The target is a HIT domain-containing protein from Acidilobus.

Target sequence: MQGGDAFCRISRGEERAHVAYGDDKVMIILDRSPICRAHMLVISRDHYESVDRAPPDVVSRAFVVAAAAARYLRERLKAPGVNIVTNSGAQAGQAVFHFHVHVIPRWEDCPPPVFSDEGTNISRVARRHRLTEDEAREVLSDLSGLPDFIKVYVGVSNG

Starting binder sequence: SRREREVRRRIRALLEEAWRFFRENGGNGDPDGEVDAYYEALVRRFDRLADEFPEFARYVARVFVFRFRPYSI

Predicted starting complex, target first:
């Protein structure tokens, strides 16, 4: 089932995105307003509203790819931690109703994780900024080894 | 208490408005930055609510953080 959302258009090549990886079921794109540098989205190529609506093979691929991306961030880019999050439903924080998995590297200067205690200043902990073209280029350069890394990781999982 | 019920009511109203907005607009690709601007305004509205009900400020902040991070536009 195809929707008209931005991830559908990106998957069809109809809208530009900063693409770090793609295969037959999923793509990795940079989040347009990242929480932390190199905040990635693993999106389903076909439209499913959320994780609980996607077929198991798509869900499996999305999470194996997310895990590979997280390992790359940890091992190659030395991220101290990584969040992997998917939201199902507006009440859980879903804002784009097209299945995607966030992969968020947590550098020391990154805003705190979703569940940490940060007091009452929401503006400090919820800050985001629009990704510039220069920033995207630098991040994609750091991620240039990611497609080959994923292919090896997925090949081990299949094998 | 009456103030506790009021802050919960105010939070629910903000959440329901935000849920409708993101349902209708979250997937549009944000070509004019309107979704980003709404998010930033929503952050400020939750901060103001926390200021208005200082005895519930931590609760208000946690509702926002739990419900809206991370999300995509």
């Amino acid at each position: 089932m195809q929707g008209g959302d931005a991830f559908c258009r990106i998957s069809r090549g109809e809208e530009r995105a900063h693409v770090a990886y793609g295969d037959d079921k999923v793509m990795i794109i940079l989040d347009r307003s990242p929480i932390c540098r190199a905040h990635m989205l693993v999106i389903s190529r076909d439209h499913y509203e959320s994780v609980d609506r996607a077929p198991p093979d798509v869900v499996s691929r999305a999470f194996v790819v997310a895990a590979a991306a997280a390992r790359y961030l940890r091992e190659r880019l030395k991220a101290p931690g990584v969040n992997i999050v998917t939201n199902s439903g507006a009440q859980a924080g879903q804002a784009v109703f097209h299945f995607h998995v966030h992969v968020i590297p947590r550098w020391e200067d990154c805003p705190p994780p979703v569940f940490s205690d940060e007091g009452t200043n929401i503006s400090r902990v919820a800050r985001r900024h629009r990704l510039t073209e220069d920033e995207a280029r630098e991040v994609l350069s750091d991620l240039s080894g990611l497609p080959d890394f994923i292919k090896v990781y997925v090949g081990v999982s299949n094998g | 208490s009456r103030r506790e019920r009021e802050v919960r009511r105010r939070i629910r109203a903000l959440l329901e408005e935000a849920w409708r907005f993101f349902r209708e607009n979250g997937g549009n690709g944000d070509p004019d930055g309107e979704v980003d601007a709404y998010y930033e305004a929503l952050v400020r509205r939750f901060d103001r609510l926390a200021d208005e009900f200082p005895e519930f400020a931590r609760y208000v902040a946690r509702v926002f953080v739990f419900r809206f991070r991370p999300y995509s536009i």

Every structure and every effect on binding described here comes from computation, not from experiment.

## Design 1

Consider Tyr39Arg, Ala57Pro and Ser72Thr in the binder. Relative to the starting design, our first baseline, predicted affinity falls sharply. In that baseline, Tyr39 hydrogen-bonds to the backbone of target Ala126 and lies against Arg128, while Ala57 and Ser72 touch target Thr120 and Leu41, respectively. The variant has no reliable pose, and we cannot single out a cause.

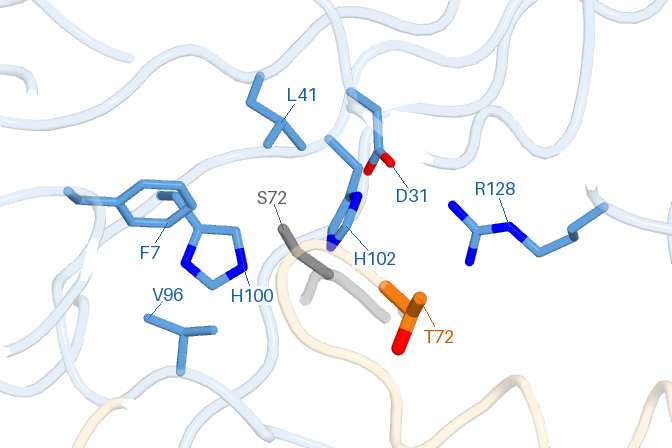
Ser72Thr near target Leu41, His100 and His102, with the old side chain gray, the new one orange and target residues blue. Here and below, any dashes link polar atoms that lie close in one sampled model; the discussion ignores those that don't recur across predictions.

## Design 2

The Pro70Asn, Tyr71Trp, Ile73Ser mutant is predicted to bind less avidly than the baseline. In the binder's tail, Pro70 rests on target Val85 and Ile104, Tyr71 meets Ala95, and Ile73 only grazes the target. Asparagine may suit that nonpolar patch poorly, but the new pose is uncertain and the substitutions are confounded.

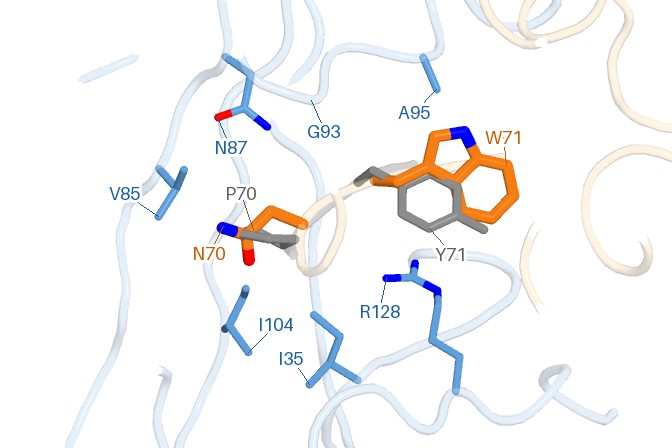
Pro70Asn and Tyr71Trp with target Val85, Ala95 and Ile104.

## Design 3

With Tyr71Met, the binder's predicted hold on the target tightens. Methionine keeps the contact with target Ala95 and the backbone hydrogen bond to Arg128, and adds packing on Gly93. A flexible chain probably fits here better than a rigid ring. Elsewhere, binder Asp36 gains a salt bridge to target Arg128 and Ser72 a hydrogen bond to Asp31, while Asp30 loses its bonds to Arg130 and Asp36 its bond to Ser33. This becomes the baseline.

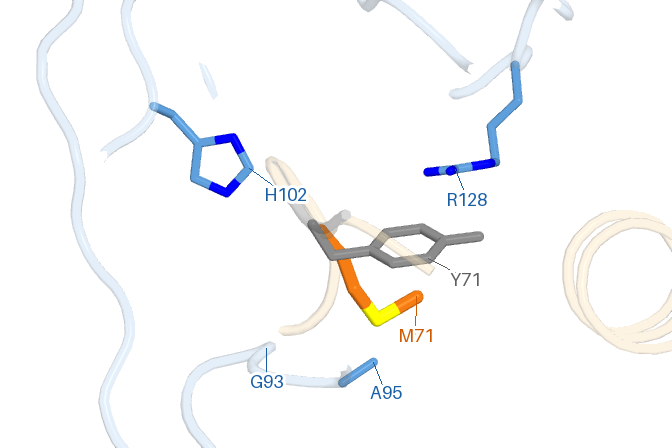
Tyr71Met beside target Gly93, Ala95 and Arg128.

## Design 4

Tyr39Arg alone reduces predicted engagement relative to the new baseline. It removes the helix 2 tyrosine that bonds to target Ala126 and leans on Arg128. Positive charge beside that arginine is plausibly unwelcome, although no dependable pose shows this.

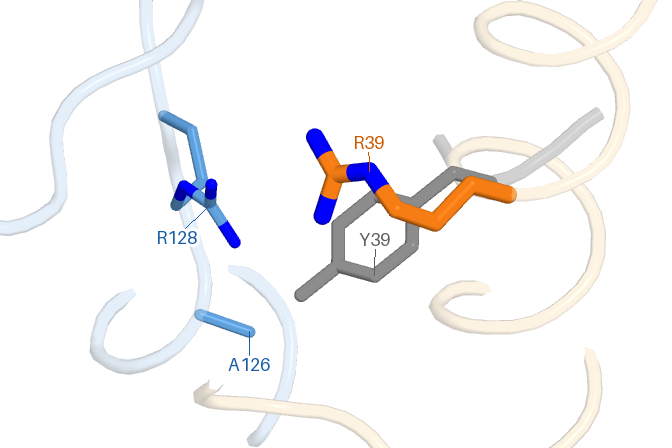
Tyr39Arg near target Ala126 and Arg128.

## Design 5

Within the binder, Ile73Ala greatly decreases predicted affinity. In the current baseline this terminal isoleucine packs against target Arg128. Alanine probably cannot cover the arginine's hydrocarbon stretch, though the variant's placement is uncertain.

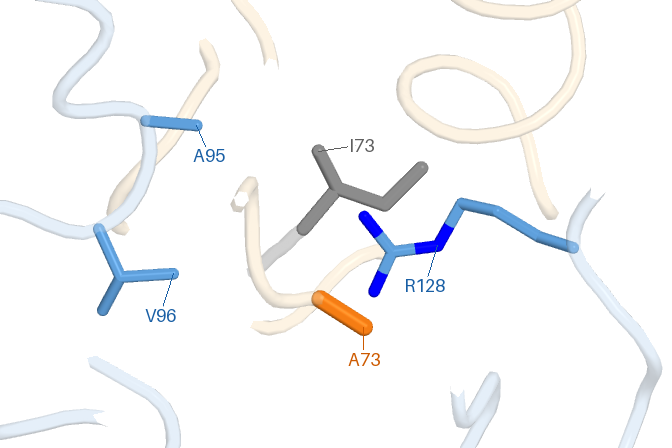
Ile73Ala with target Ala95, Val96 and Arg128.

## Design 6

Given Asp47Glu, Ala57Pro and Arg69Glu, the binder is expected to bind less strongly. Glu69 forms a salt bridge with target Arg106 and touches Pro113, but gives up the arginine's packing and hydrogen bond at Ala126. Glu47 keeps its bonds to target Ser123 but loses the one to the Ile122 backbone. Position 57 makes no steady contact before or after. Binder Tyr39 also loses its bond to Ala126, so the attractive new charge pair comes with several losses.

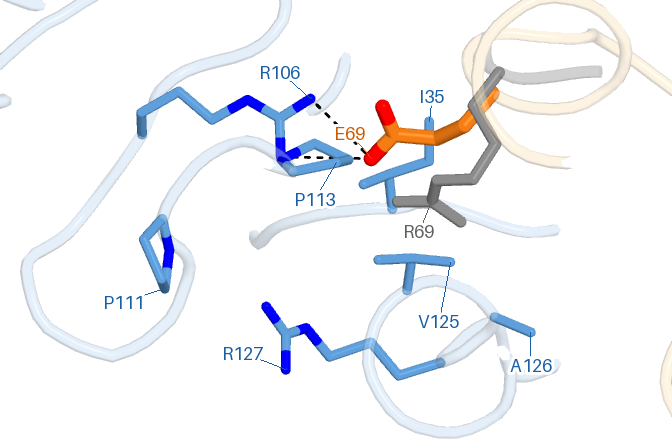
Arg69Glu among target Ile35, Arg106, Pro113 and Ala126.

## Design 7

Consider Asp36Trp. Predicted affinity stays about the same. This helix 2 position trades salt bridges with target Arg128 and Arg130 for packing against both, plus Ser33 and His129. Binder Asp30 regains its salt bridge to Arg130, while Ser72 loses its bond to Asp31. Aromatic rings pack well against arginines, and the gains and losses seem to balance. The baseline stays.

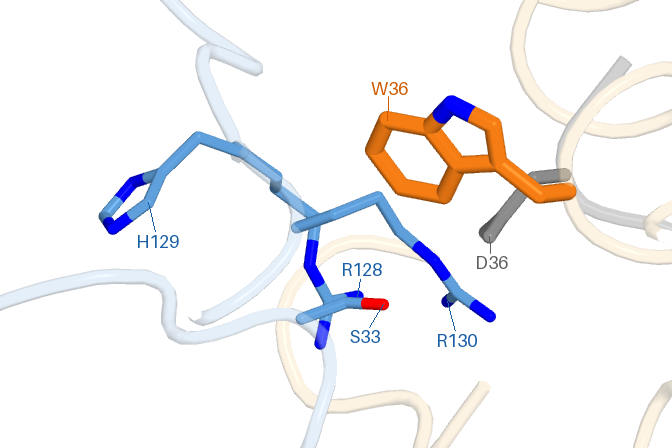
Asp36Trp beside target Ser33, Arg128, His129 and Arg130.

## Design 8

The Asp47Val, Arg67Glu, Ile73Phe mutant should, by prediction, bind less avidly. Val47 still touches target Ile122, but cannot make the aspartate's hydrogen bonds to Ile122 and Ser123. Glu67 loses the bonds to the backbone of target Gln91 and Gly93, and Phe73 only brushes Arg128. Any of these losses could contribute.

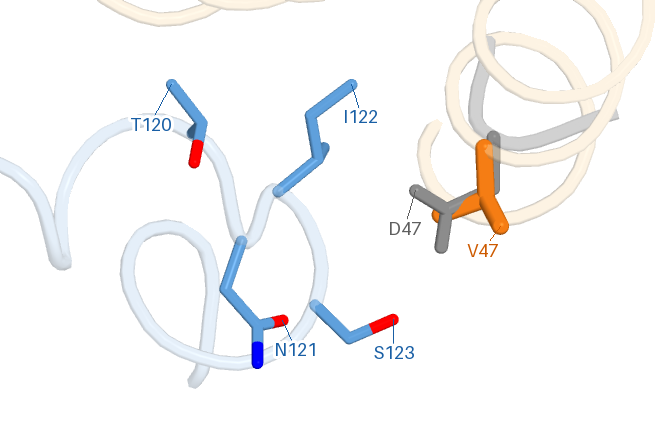
Asp47Val near target Ile122 and Ser123.

## Design 9

With Arg23Asn, Val65Pro and Arg67His, the predicted hold loosens greatly, and no trustworthy pose emerges. In the baseline, Arg23 lies on target Phe97, Val65 touches Val114, and Arg67 bonds to Gln91 and Gly93. Shorter replacements for the arginines may not reach, and proline could distort helix 3, but these effects cannot be separated.

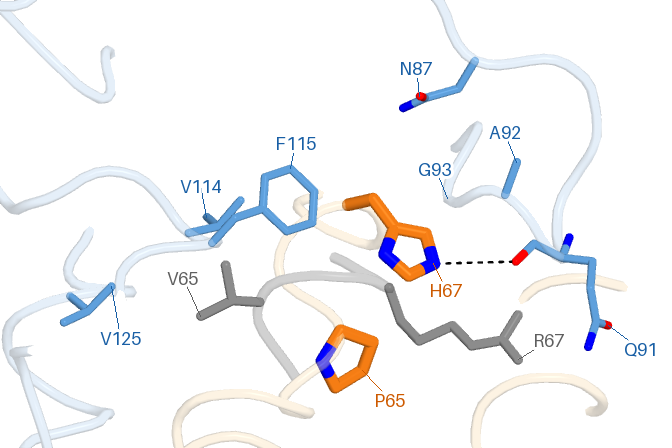
Arg67His and Val65Pro with target Gln91, Gly93 and Val114.

## Design 10

Together, Asp30Ile, Tyr39Phe and Ala61Val greatly reduce predicted engagement. Asp30 makes little contact in the baseline. Phenylalanine lacks the hydroxyl that Tyr39 offers target Ala126, and valine adds bulk where Ala61 meets target Ile122. Either might matter, but the pose is too uncertain to say.

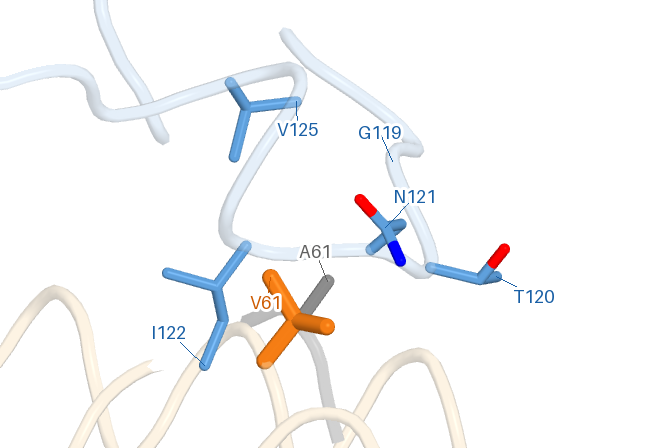
Ala61Val near target Thr120, Ile122 and Val125.

## Design 11

Within the binder, Tyr39Glu, Arg58Tyr and Arg69Leu greatly decrease predicted affinity, leaving no credible pose. Arg58 hardly touches the target, but Tyr39 and Arg69 both hydrogen-bond to the backbone of target Ala126. Positive, nonpolar and negative replacements for Tyr39 have now all appeared in lower-ranked designs. That suggests ring and hydroxyl both matter, although only arginine is tested alone.

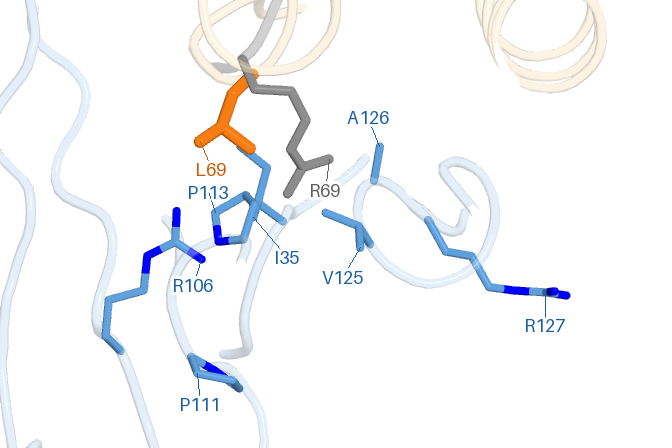
Arg69Leu among target Ile35, Arg106 and Ala126.

## Design 12

If the binder carries Trp19Arg, it is predicted to bind far less strongly. Trp19, on helix 1, packs against target Ala90 and Gln91. A flexible, charged chain presumably cannot replace its broad ring, though the variant cannot be placed reliably.

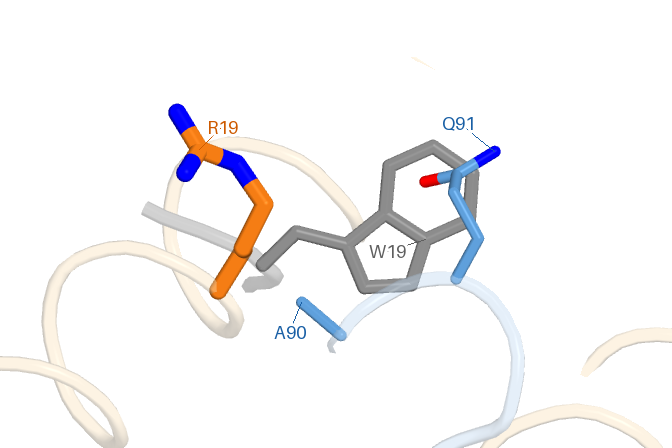
Trp19Arg beside target Ala90 and Gln91.

## Design 13

Consider Arg69Glu, Met71Phe and Ser72Pro. Predicted affinity drops sharply, with no dependable pose. These substitutions remove the arginine that bonds to target Ala126, return a ring to the spot beside Gly93 and Ala95, and remove the serine that bonds to Asp31. Proline may also constrain the tail, but no individual effect is isolated.

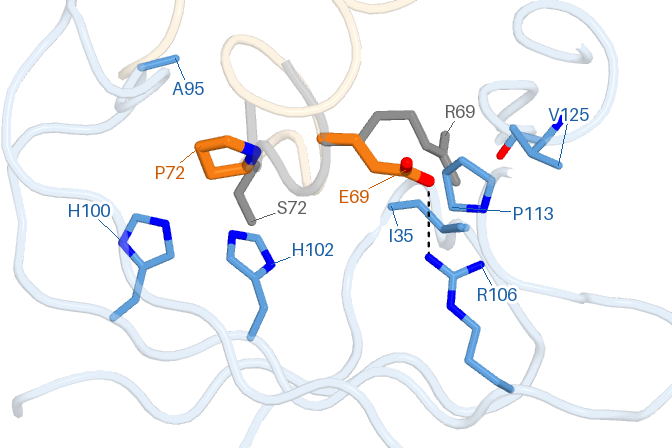
Arg69Glu and Ser72Pro with target Ile35, His100, His102 and Arg106.

## Design 14

The Phe64Leu mutant is expected to bind far less avidly. Phe64, on helix 3, packs against target Ile122 and Ala126. Leucine is also hydrophobic, so size and shape probably matter here, although its pose is unresolved.

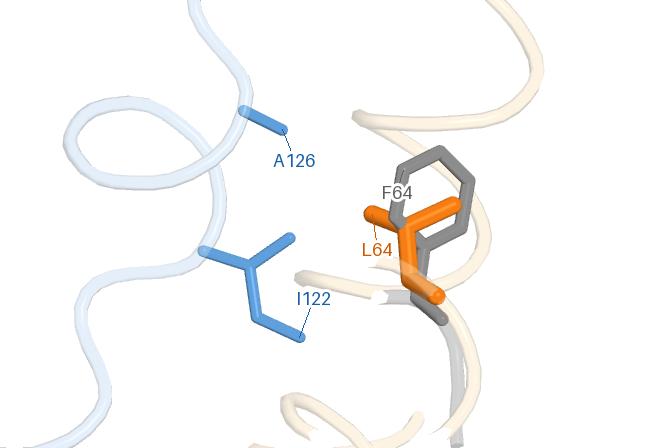
Phe64Leu next to target Ile122 and Ala126.

## Design 15

With Gly27Leu, the predicted hold loosens greatly, and the pose becomes uncertain. Gly27 lies in the loop after helix 1, where its backbone hydrogen-bonds to that of target Ala6. A side chain may crowd this close approach or disfavor a turn that glycine adopts easily.

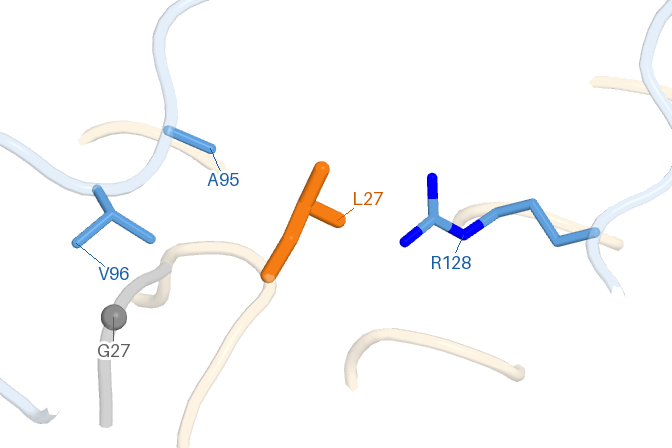
Gly27Leu laid onto the baseline's pose, with target Ala95, Val96 and Arg128.

## Design 16

Together, Asp36Trp, Pro70Phe and Ser72Thr greatly improve predicted engagement. Trp36 again exchanges salt bridges for packing on target Arg128, His129 and Arg130. Phe70 keeps the proline's contacts with target Val85, Ile104 and Asn87, reaches Ile35, and trades packing on His102 for a backbone hydrogen bond to it. Thr72 gives up target Asp31, instead bonding to His100 and His102 and touching Val96.

Elsewhere, binder Asp30 and Ile73 gain bonds to target Arg130, while Asp47 and Arg67 lose backbone bonds to Ser123 and Gly93. Since Asp36Trp alone is about neutral, the tail substitutions probably contribute, perhaps by filling their site better, but neither is isolated. Ser72Thr also appears in design 1, a reminder that a poor combination can contain a usable substitution. All three enter the baseline.

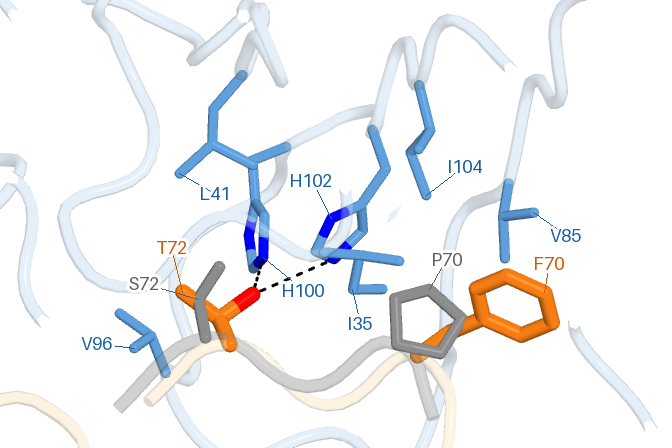
Pro70Phe and Ser72Thr among target Ile35, Val85, Val96, His100, His102 and Ile104.

## Design 17

Within this binder, Ala57Pro greatly decreases predicted affinity. Ala57 touches target Thr120 in the new baseline, and proline could disturb both that contact and helix 3. No reliable pose confirms this, and design 6 retains a pose with the same proline, so its cost may depend on context.

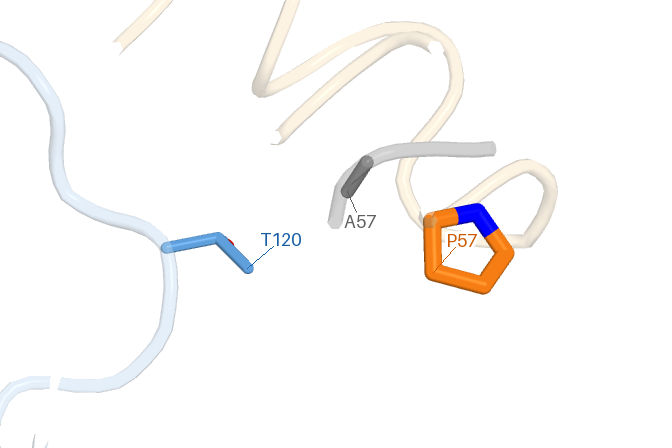
Ala57Pro laid onto the baseline's pose, beside target Thr120.

## What this target wants

Design 16 is the best overall, carrying Asp36Trp, Pro70Phe, Tyr71Met and Ser72Thr. It has a confidently modelled interface and far better predicted binding than the start.

Final binder sequence: SRREREVRRRIRALLEEAWRFFRENGGNGDPDGEVWAYYEALVRRFDRLADEFPEFARYVARVFVFRFRFMTI

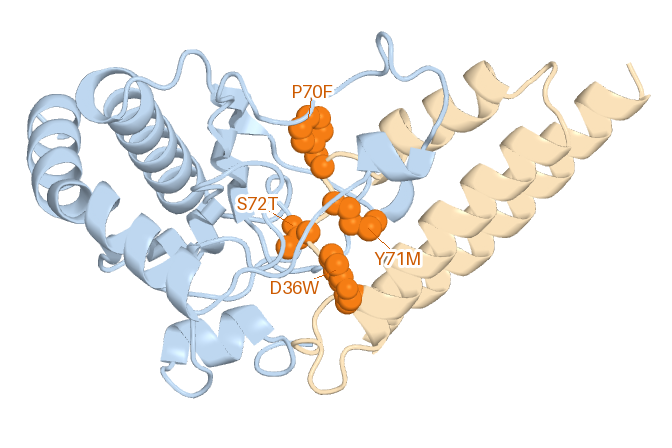
The final complex, with the target pale blue, the binder pale orange and side chains that differ from the start as orange spheres.

The predictions favor a binder tail that combines packing with hydrogen bonds: phenylalanine at 70 against target Ile35, Val85 and Ile104, flexible methionine at 71 beside Gly93 and Ala95, threonine at 72 by His100 and His102, and isoleucine at 73 on Arg128. The evidence for 70 and 72 comes only from combinations.

Elsewhere they favor keeping the binder's aromatic anchors, Trp19 on target Ala90 and Gln91, Tyr39 on Ala126 and Arg128, and Phe64 on Ile122 and Ala126, along with glycine at 27. Position 36 accepts either aspartate or tryptophan beside the target's arginines. Binder Asp47, Arg67 and Arg69 seem worth keeping for their hydrogen bonds to the target backbone, though none is tested alone.

The predictions argue against shrinking the hydrophobic anchors, putting arginine at 19 or 39, adding bulk at 27, and introducing proline into helix 3.